Minibinder design against an ABM domain-containing protein

The target is an ABM domain-containing protein from Pseudomonadota.

Target sequence: MFAVTVTFTLIPGGAEAFMPLMLANARKTLADEPGCLRFDVCTDPAHPDEVFLYEIYYNREAFDRHLDAAHFQSFDAATAHLVWAKDVRTYAQVQT

Starting binder sequence: SKEEEKQRRLLAKTEARGKAFFKAFMEEVKEKGLSPEDAKKLFLERGMEAAKESAKFIKEFLASN

Predicted structure:
């Protein structure tokens, strides 16, 4: 398994537009990408401008295919104006 | 499913709006000769305006589809 974490810092007030688009991307990823095993979108009312993603893929190649997917590229382009900062981390080892 | 097709259409329409935002933003940065620091300030100002417009568009799209 291959883990990916993403932390979005949104511009002030950006969550209202970001969340419907983020959820659409997450649902499409789980529906159309058999290599995506988990895609959690995490939020906290105490930090309304932060969104955290916890993603599990079968391997790095499955994650690379996700990055090439049309729905991801549309999401990325549609939300870029809402994102102040984006931190992406990858983990090649998942111990269960 | 019809819900998945609606979500795909939402992403496609908002992609065009996002690209239009960056095109206009980059043109203003160039026209005014903005420094990187001033470009970041402009990004926040224009982005907050655009976020309100995007939220309105998305609400209307979801309500009508």
């Amino acid at each position: 398994m291959f883990a990916v974490t993403v932390t979005f810092t949104l511009i002030p007030g950006g969550a209202e537009a970001f969340m419907p688009l983020m959820l659409a991307n997450a649902r499409k990823t789980l529906a159309d990408e058999p290599g995506c095993l988990r895609f959690d979108v995490c939020t906290d009312p105490a930090h309304p401008d932060e969104v955290f993603l916890y993603e599990i893929y079968y391997n790095r190649e499955a994650f690379d295919r996700h990055l090439d997917a049309a729905h991801f590229q549309s999401f990325d382009a549609a939300t870029a104006h809402l994102v102040w900062a984006k931190d992406v981390r990858t983990y090649a080892q998942v111990q269960t | 499913s019809k819900e998945e097709e609606k979500q795909r259409r939402l992403l496609a329409k908002t992609e065009a709006r996002g690209k239009a935002f960056f095109k206009a933003f980059m043109e203003e940065v160039k026209e005014k000769g903005l420094s990187p620091e001033d470009a970041k300030k402009l990004f926040l100002e224009r982005g907050m305006e655009a976020a309100k417009e995007s939220a309105k568009f998305i609400k209307e799209f979801l309500a009508s589809n």

All structures and binding effects described here are inferred by computation, and none has been observed experimentally.

The predicted affinity of the first variant, with proline in place of the binder's Gly47, comes out far behind that of its parent, the starting design. Gly47 lies in helix 2 and just grazes the target's Ile11 and His81. The variant cannot be placed reliably on the target. Proline lacks a backbone NH for helical hydrogen bonding, so it probably distorts the helix. The mutation is dropped.

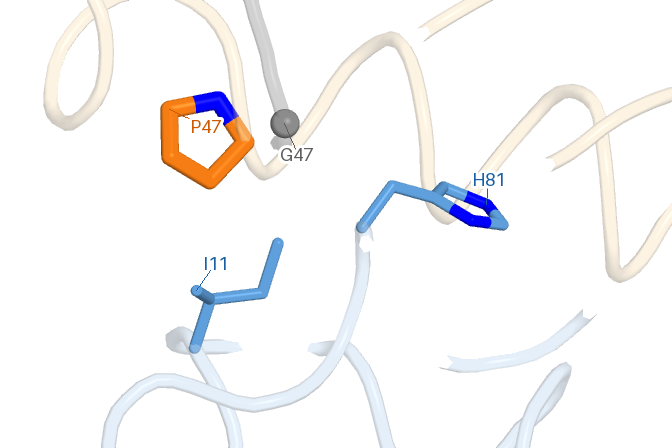
Proline (orange) in place of Gly47 (gray) near the target's Ile11 and His81 (blue), with the variant laid onto the parent's pose. Each close-up shows one of several predicted models, with close polar atoms joined by dashes; the text follows the consensus of the predictions, so the two can differ.

Asparagine in place of Glu4 in the binder produces much tighter predicted binding than the parent. Glu4, early in helix 1, holds a negative charge close to the target's Asp32. Neutral asparagine removes that like-charge pairing and hydrogen bonds to the target's Lys28 and Asp32, with a backbone hydrogen bond to Lys28 as well. The binder's Gln7 now meets the target's Arg27 and Lys28, and Arg8 also reaches Lys28. Trading repulsion for hydrogen bonds appears to seat this end of the helix. This variant becomes the parent.

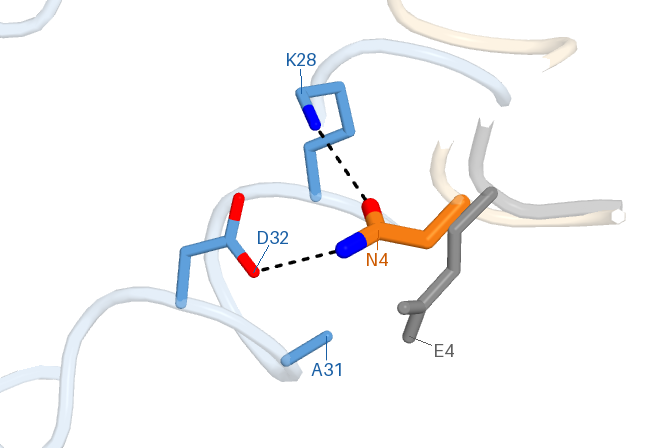
Asparagine in place of Glu4, with the target's Lys28, Ala31 and Asp32.

For alanine in place of the binder's Thr14, the expected effect on binding is about neutral. Both residues rest against the target's Leu21 from helix 1, which suggests that a methyl group is enough here and the threonine hydroxyl adds little. The parent keeps Thr14.

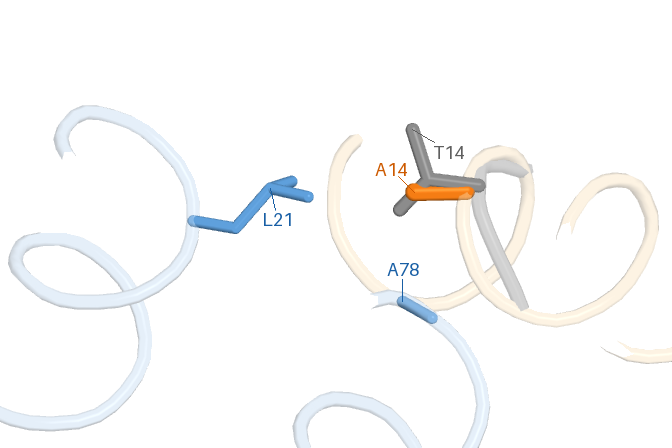
Alanine in place of Thr14, with the target's Leu21 and Ala78.

With aspartate in place of Arg8 and tyrosine in place of Lys40, the binder's computed affinity falls far behind the parent's. Asp8 keeps arginine's contact with the target's Lys28 and adds a salt bridge to it, while Tyr40 in helix 2 touches the target's Trp84 as lysine does. However, the binder's Asn4 loses its backbone hydrogen bond to Lys28, and Leu44 leaves Trp84. The new salt bridge does not carry the pair, and neither mutation is kept.

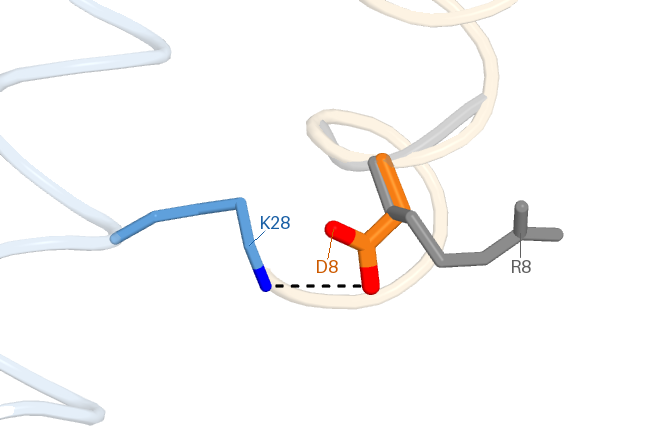
Aspartate in place of Arg8, with the target's Lys28.

Tyrosine in place of Leu11 and glutamine in place of Ala50 in the binder produce much looser modelled binding than the parent. Leu11 sits among the target's Leu21, Ala24, His71 and Phe75. Tyrosine trades His71 for Ser74 and hydrogen bonds to the target backbone at Leu21 and Asn25, while Gln50 presses on the target's His81, which alanine only skims. Although the binder's Gln7 and Thr14 also gain contacts, Asn4 loses all its hydrogen bonds. Either larger side chain could be shifting the binder, and both are discarded.

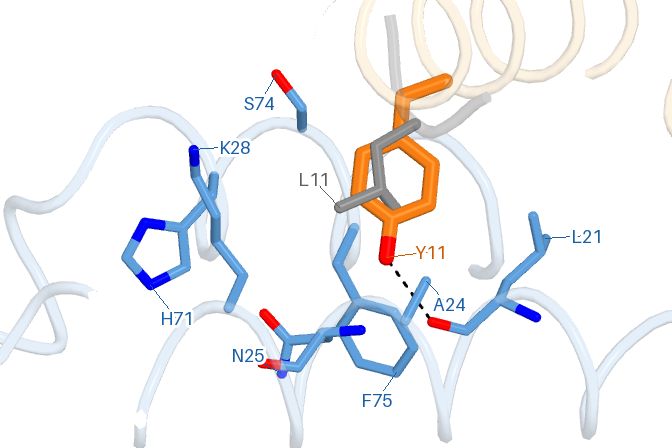
Tyrosine in place of Leu11, with target residues including Leu21, Ala24, Asn25, Ser74 and Phe75.

For methionine in place of the binder's Phe43 together with serine in place of Ile58, the predicted effect is strongly unfavorable for binding. In the parent, these helix 2 residues cover separate target patches: Phe43 lies against Ile11, His81 and Trp84, and Ile58 against Ala17, Pro20 and Leu21. The variant has no dependable bound model. Giving up an aromatic ring and a hydrophobic branch plausibly weakens both patches, though their shares cannot be separated. The parent stands.

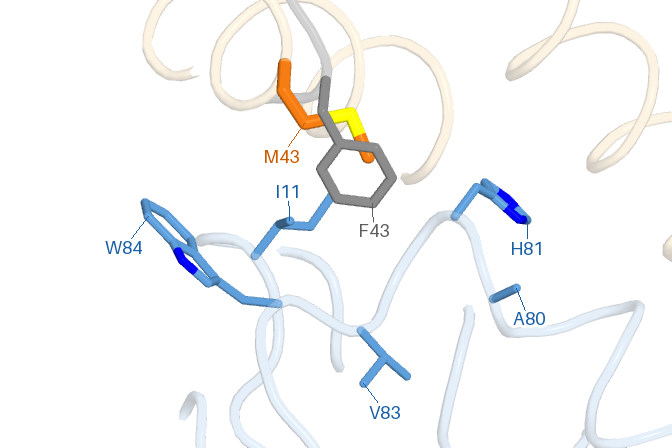
Methionine in place of Phe43, with target residues including Ile11, His81 and Trp84.

The expected affinity of the binder with histidine in place of Asn4 and arginine in place of Leu11 comes out far behind the parent's. Its position on the target is uncertain, so new contacts cannot be assigned. Histidine may not reproduce asparagine's hydrogen bonds to the target's Lys28 and Asp32, and arginine brings a charge to the largely nonpolar site around the target's Leu21 and Phe75. Either could be responsible, and neither is retained.

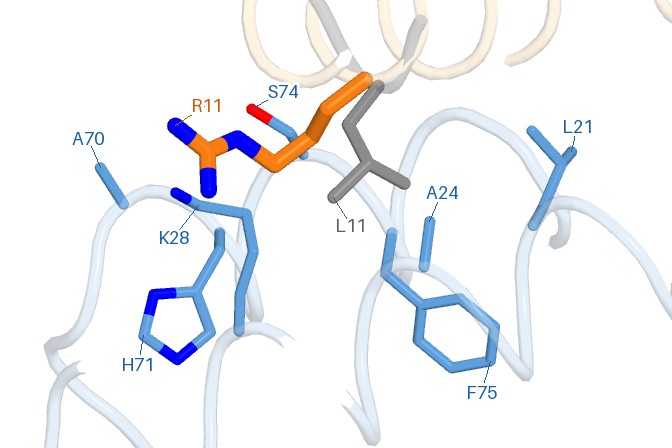
Arginine in place of Leu11 near target residues including Leu21, Ala24, His71 and Phe75, with the variant laid onto the parent's pose.

Tryptophan in place of Phe22 and methionine in place of Ala51 in the binder produce far looser predicted binding than the parent. Phe22, in helix 1, contacts the target's Ala80 and His81. Ala51, in helix 2, lies just at the edge of contact with the target's Ile11, Gly13, Gly14, Ala17, His81 and Leu82. No convincing complex emerges, perhaps because both mutations add bulk where the surfaces already approach closely. Both are dropped.

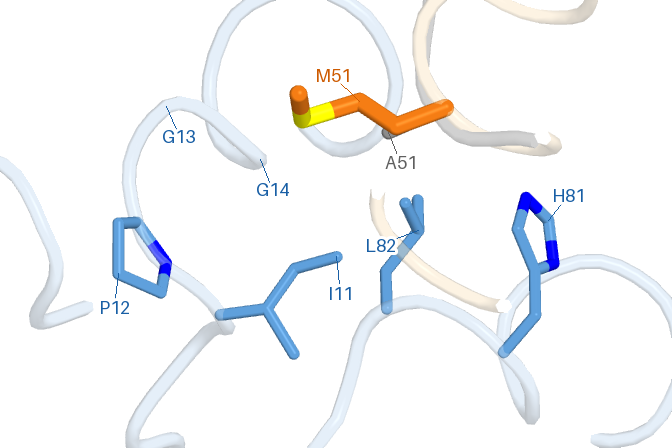
Methionine in place of Ala51, with the target's Ile11, Pro12, Gly13, Gly14, His81 and Leu82.

For valine in place of the binder's Arg8 with tyrosine in place of Gly18, the computed effect is very unfavorable for binding. In helix 1 of the parent, Arg8 lies along the target's Lys28, and Gly18 brushes its Ala77, Ala78 and His81. The variant's binding mode is unresolved. A tyrosine ring may not fit the space left by glycine, and valine may be too short to reach Lys28. The parent is unchanged.

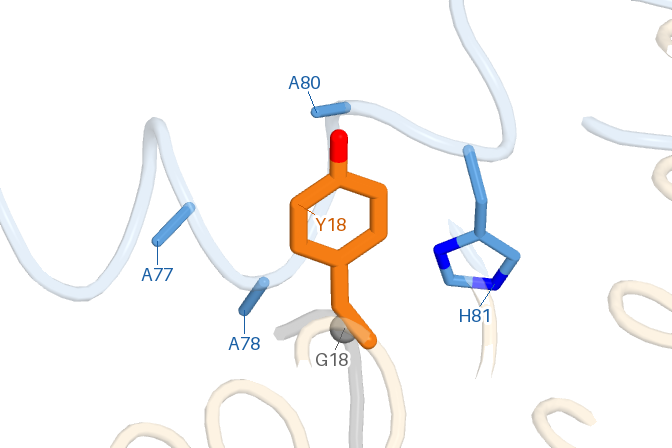
Tyrosine in place of Gly18, with the target's Ala77, Ala78, Ala80 and His81.

The predicted affinity of the variant with arginine in place of the binder's Lys40 comes out roughly even with the parent's. Both side chains are long, flexible and positively charged, and both lie against the target's Trp84, so the exchange seems to preserve what this position offers. Lysine stays.

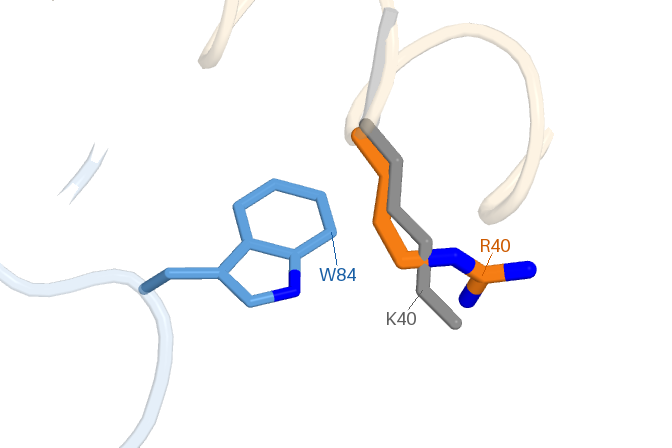
Arginine in place of Lys40, with the target's Trp84.

Tyrosine in place of the binder's Lys40, this time alone, produces much looser modelled binding than the parent. Lysine contacts the target's Trp84, whereas the tyrosine variant cannot be located on the target with any certainty. Since arginine is tolerated, this position may prefer a flexible cation beside the indole ring to a rigid aromatic. Tyr40 could also be enough to account for the earlier result with Asp8, leaving the aspartate's own effect unknown. It is not kept.

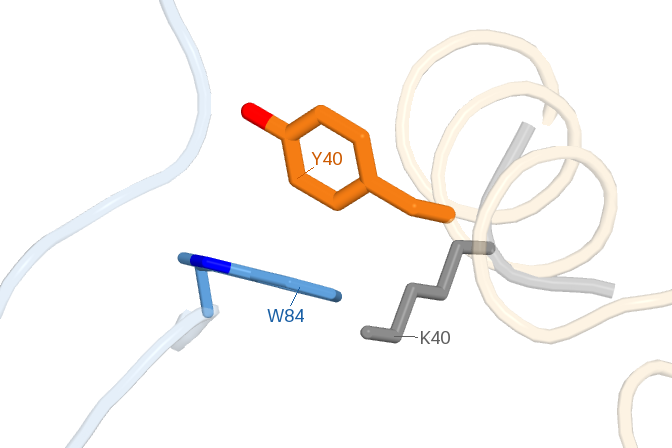
Tyrosine in place of Lys40, with the target's Trp84.

For phenylalanine in place of the binder's Leu11 and leucine in place of its Phe21, the expected effect is strongly unfavorable for binding. Phe11 keeps the target's Ala24 and Phe75 but exchanges Leu21 and His71 for Asn25 and Ser74. The new leucine at binder position 21 still touches the target's His81. The binder's Phe43 gains the target's Val83, yet Asn4 loses every hydrogen bond. The resemblance to the Tyr11 variant suggests that a ring at position 11 displaces helix 1, although neither ring is tested alone. Both mutations are set aside.

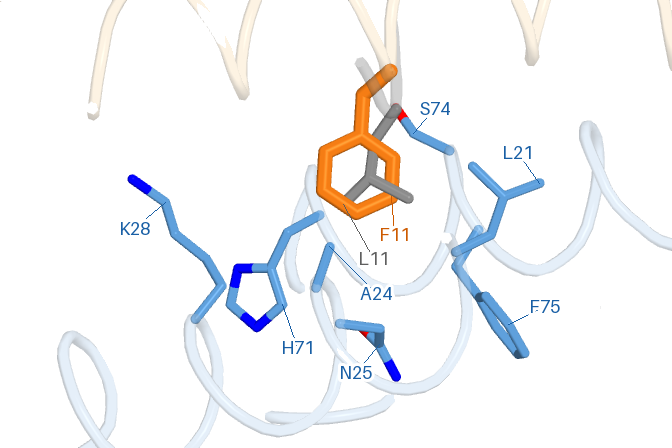
Phenylalanine in place of Leu11, with target residues including Leu21, Ala24, Asn25, Ser74 and Phe75.

The computed affinity of the variant with valine in place of the binder's Ala51 comes out far behind the parent's. Valine turns alanine's glancing approaches into full contacts with the target's Ile11, Gly13, Gly14 and Leu82, and the binder's Thr14 and Glu15 reach the target's Ala78. Meanwhile, all of Asn4's hydrogen bonds disappear. The extra bulk probably tilts the binder, and a shortage of room would also fit the Met51 variant. Alanine remains.

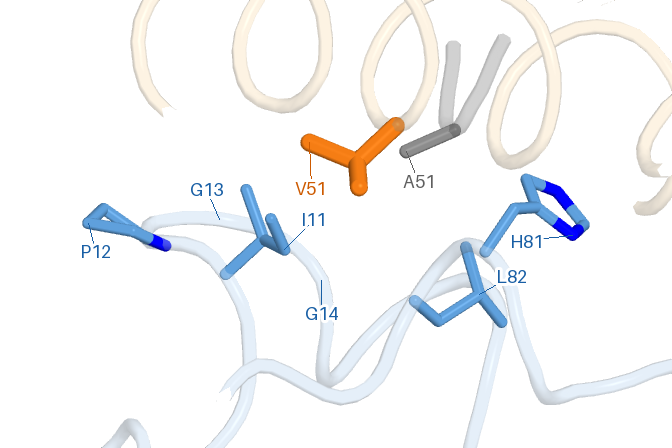
Valine in place of Ala51, with the target's Ile11, Pro12, Gly13, Gly14, His81 and Leu82.

Isoleucine in place of Leu44 and proline in place of Met48 in the binder produce looser predicted binding than the parent. Ile44 keeps the target's Trp84 but loses Ile11. Where Met48 rests on the target's Pro12, proline makes only faint contact with Ile11 and Pro12. The binder's Asn4 also loses its backbone hydrogen bond. Thinner coverage of this target loop, possibly with strain from proline in helix 2, may explain the decline. The pair is dropped.

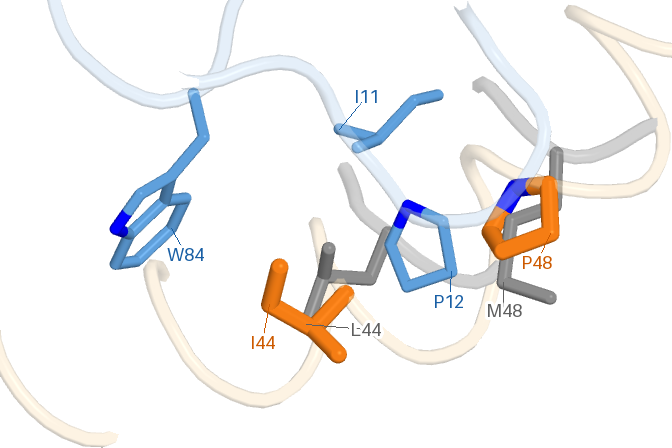
Isoleucine in place of Leu44 and proline in place of Met48, with the target's Ile11, Pro12 and Trp84.

For glutamate in place of the binder's Ala50, the modelled effect is very unfavorable for binding. Glutamate leans on the target's His81, which alanine hardly reaches, and helix 1 gains contacts with the target's Ser74 and Ala78. However, the binder's Asn4 loses its bond to Asp32 and its backbone bond to Lys28, and Gln7 leaves the target's Arg27. As in the Gln50 variant, a longer side chain here may push the binder out of register. The parent keeps alanine.

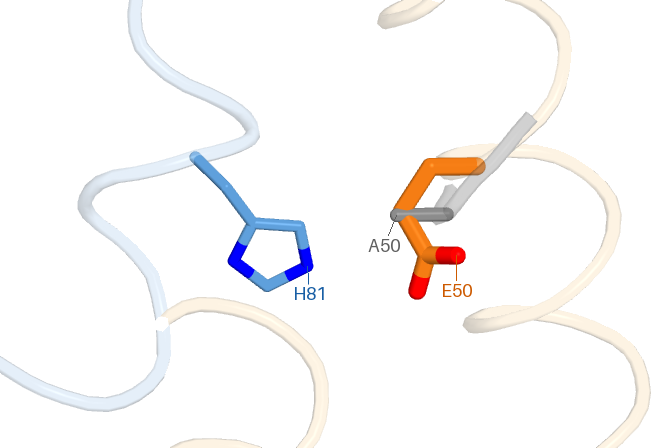
Glutamate in place of Ala50, with the target's His81.

The predicted affinity of the binder with alanine in place of both Thr14 and Gly47 comes out ahead of the parent's. Ala14 still meets the target's Leu21, and Ala47, like glycine, only grazes the target's Ile11 and His81. The contacts do not explain the gain: the binder's Leu44 actually loses the target's Trp84, and Ser54 loses a hydrogen bond to His81. Because Ala14 alone is about neutral, Ala47 probably matters, by itself or in combination. Alanine favors a helix more than glycine or proline does, so it may steady helix 2. This variant becomes the parent, carrying Asn4 with it.

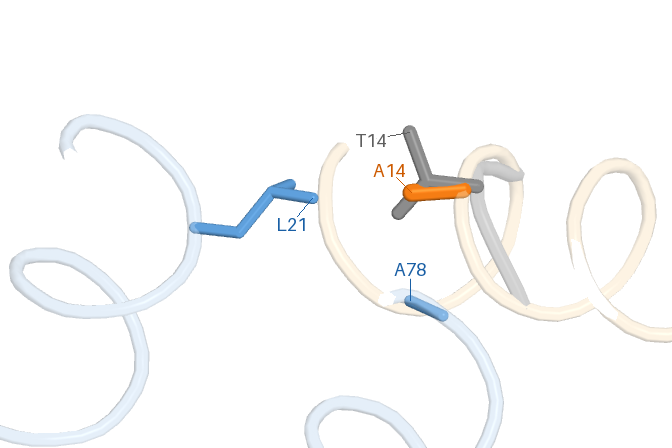
Alanine in place of Thr14, with the target's Leu21 and Ala78.

Alanine in place of the binder's Glu15 produces much looser computed binding than the new parent. From helix 1, Glu15 hydrogen bonds to the target's Ser74 and contacts both Ser74 and Ala77. Alanine retains only a nonpolar contact with Ser74. The binder's Leu44 and Ser54 recover their lost interactions, but Asn4 gives up all its hydrogen bonds, suggesting that Glu15 helps to hold helix 1 in position. Glutamate stays.

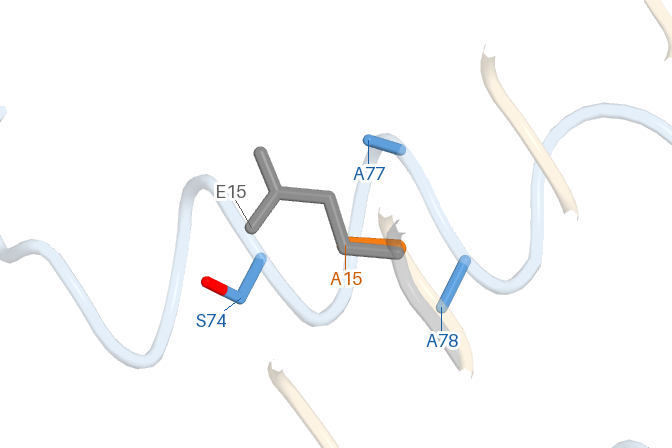
Alanine in place of Glu15, with the target's Ser74, Ala77 and Ala78.

For tyrosine in place of the binder's Ile58, the expected effect on binding is roughly neutral. Tyrosine covers the same target residues, Ala17, Pro20 and Leu21, while the binder's Phe43 loses contact with the target's Trp84. This site appears to have room for a ring without rewarding it, and the parent keeps isoleucine.

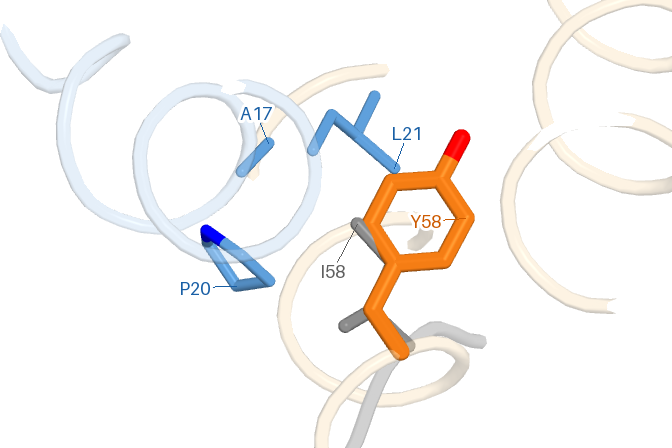
Tyrosine in place of Ile58, with the target's Ala17, Pro20 and Leu21.

The best design overall has asparagine in place of Glu4 and alanine in place of both Thr14 and Gly47. It is predicted to bind far better than the starting design, and its interface is modelled with confidence.

Final binder sequence: SKENEKQRRLLAKAEARGKAFFKAFMEEVKEKGLSPEDAKKLFLERAMEAAKESAKFIKEFLASN

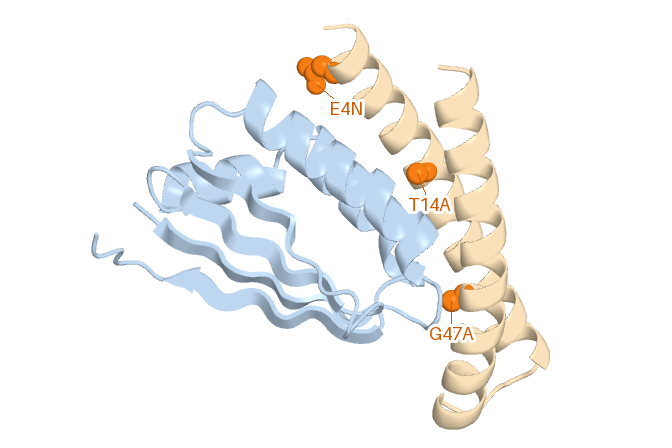
The final complex, with the target pale blue, the binder pale orange and side chains that differ from the start as orange spheres.

Against this target, the predictions favor a neutral hydrogen-bonding residue, asparagine, at binder position 4 beside the target's Lys28 and Asp32, supported by the binder's Gln7 and Arg8. Many of the poorer variants lose these hydrogen bonds even when mutated far away. Further along helix 1, the predictions favor leucine at position 11 among the target's Leu21, Ala24, His71 and Phe75, and glutamate at 15 bonded to its Ser74.

The favored design also keeps broad hydrophobic coverage, although most of these residues are not tested singly. The binder's Phe21, Phe22 and Phe43 surround the target's His81, and its Leu44 and Met48 meet the target's Ile11 and Pro12. Binder position 58 accepts isoleucine or tyrosine, position 40 lysine or arginine, and position 14 threonine or alanine. Small residues are favored where the chains come close, with alanine at 47, 50 and 51 and probably glycine at 18.

The predictions argue against a negative charge near the target's Asp32, proline within helix 2, tyrosine at binder position 40, and added bulk at 50, 51 and probably 11. Extra local contacts bring no predicted benefit in these variants when they come at the cost of the hydrogen bonds at position 4.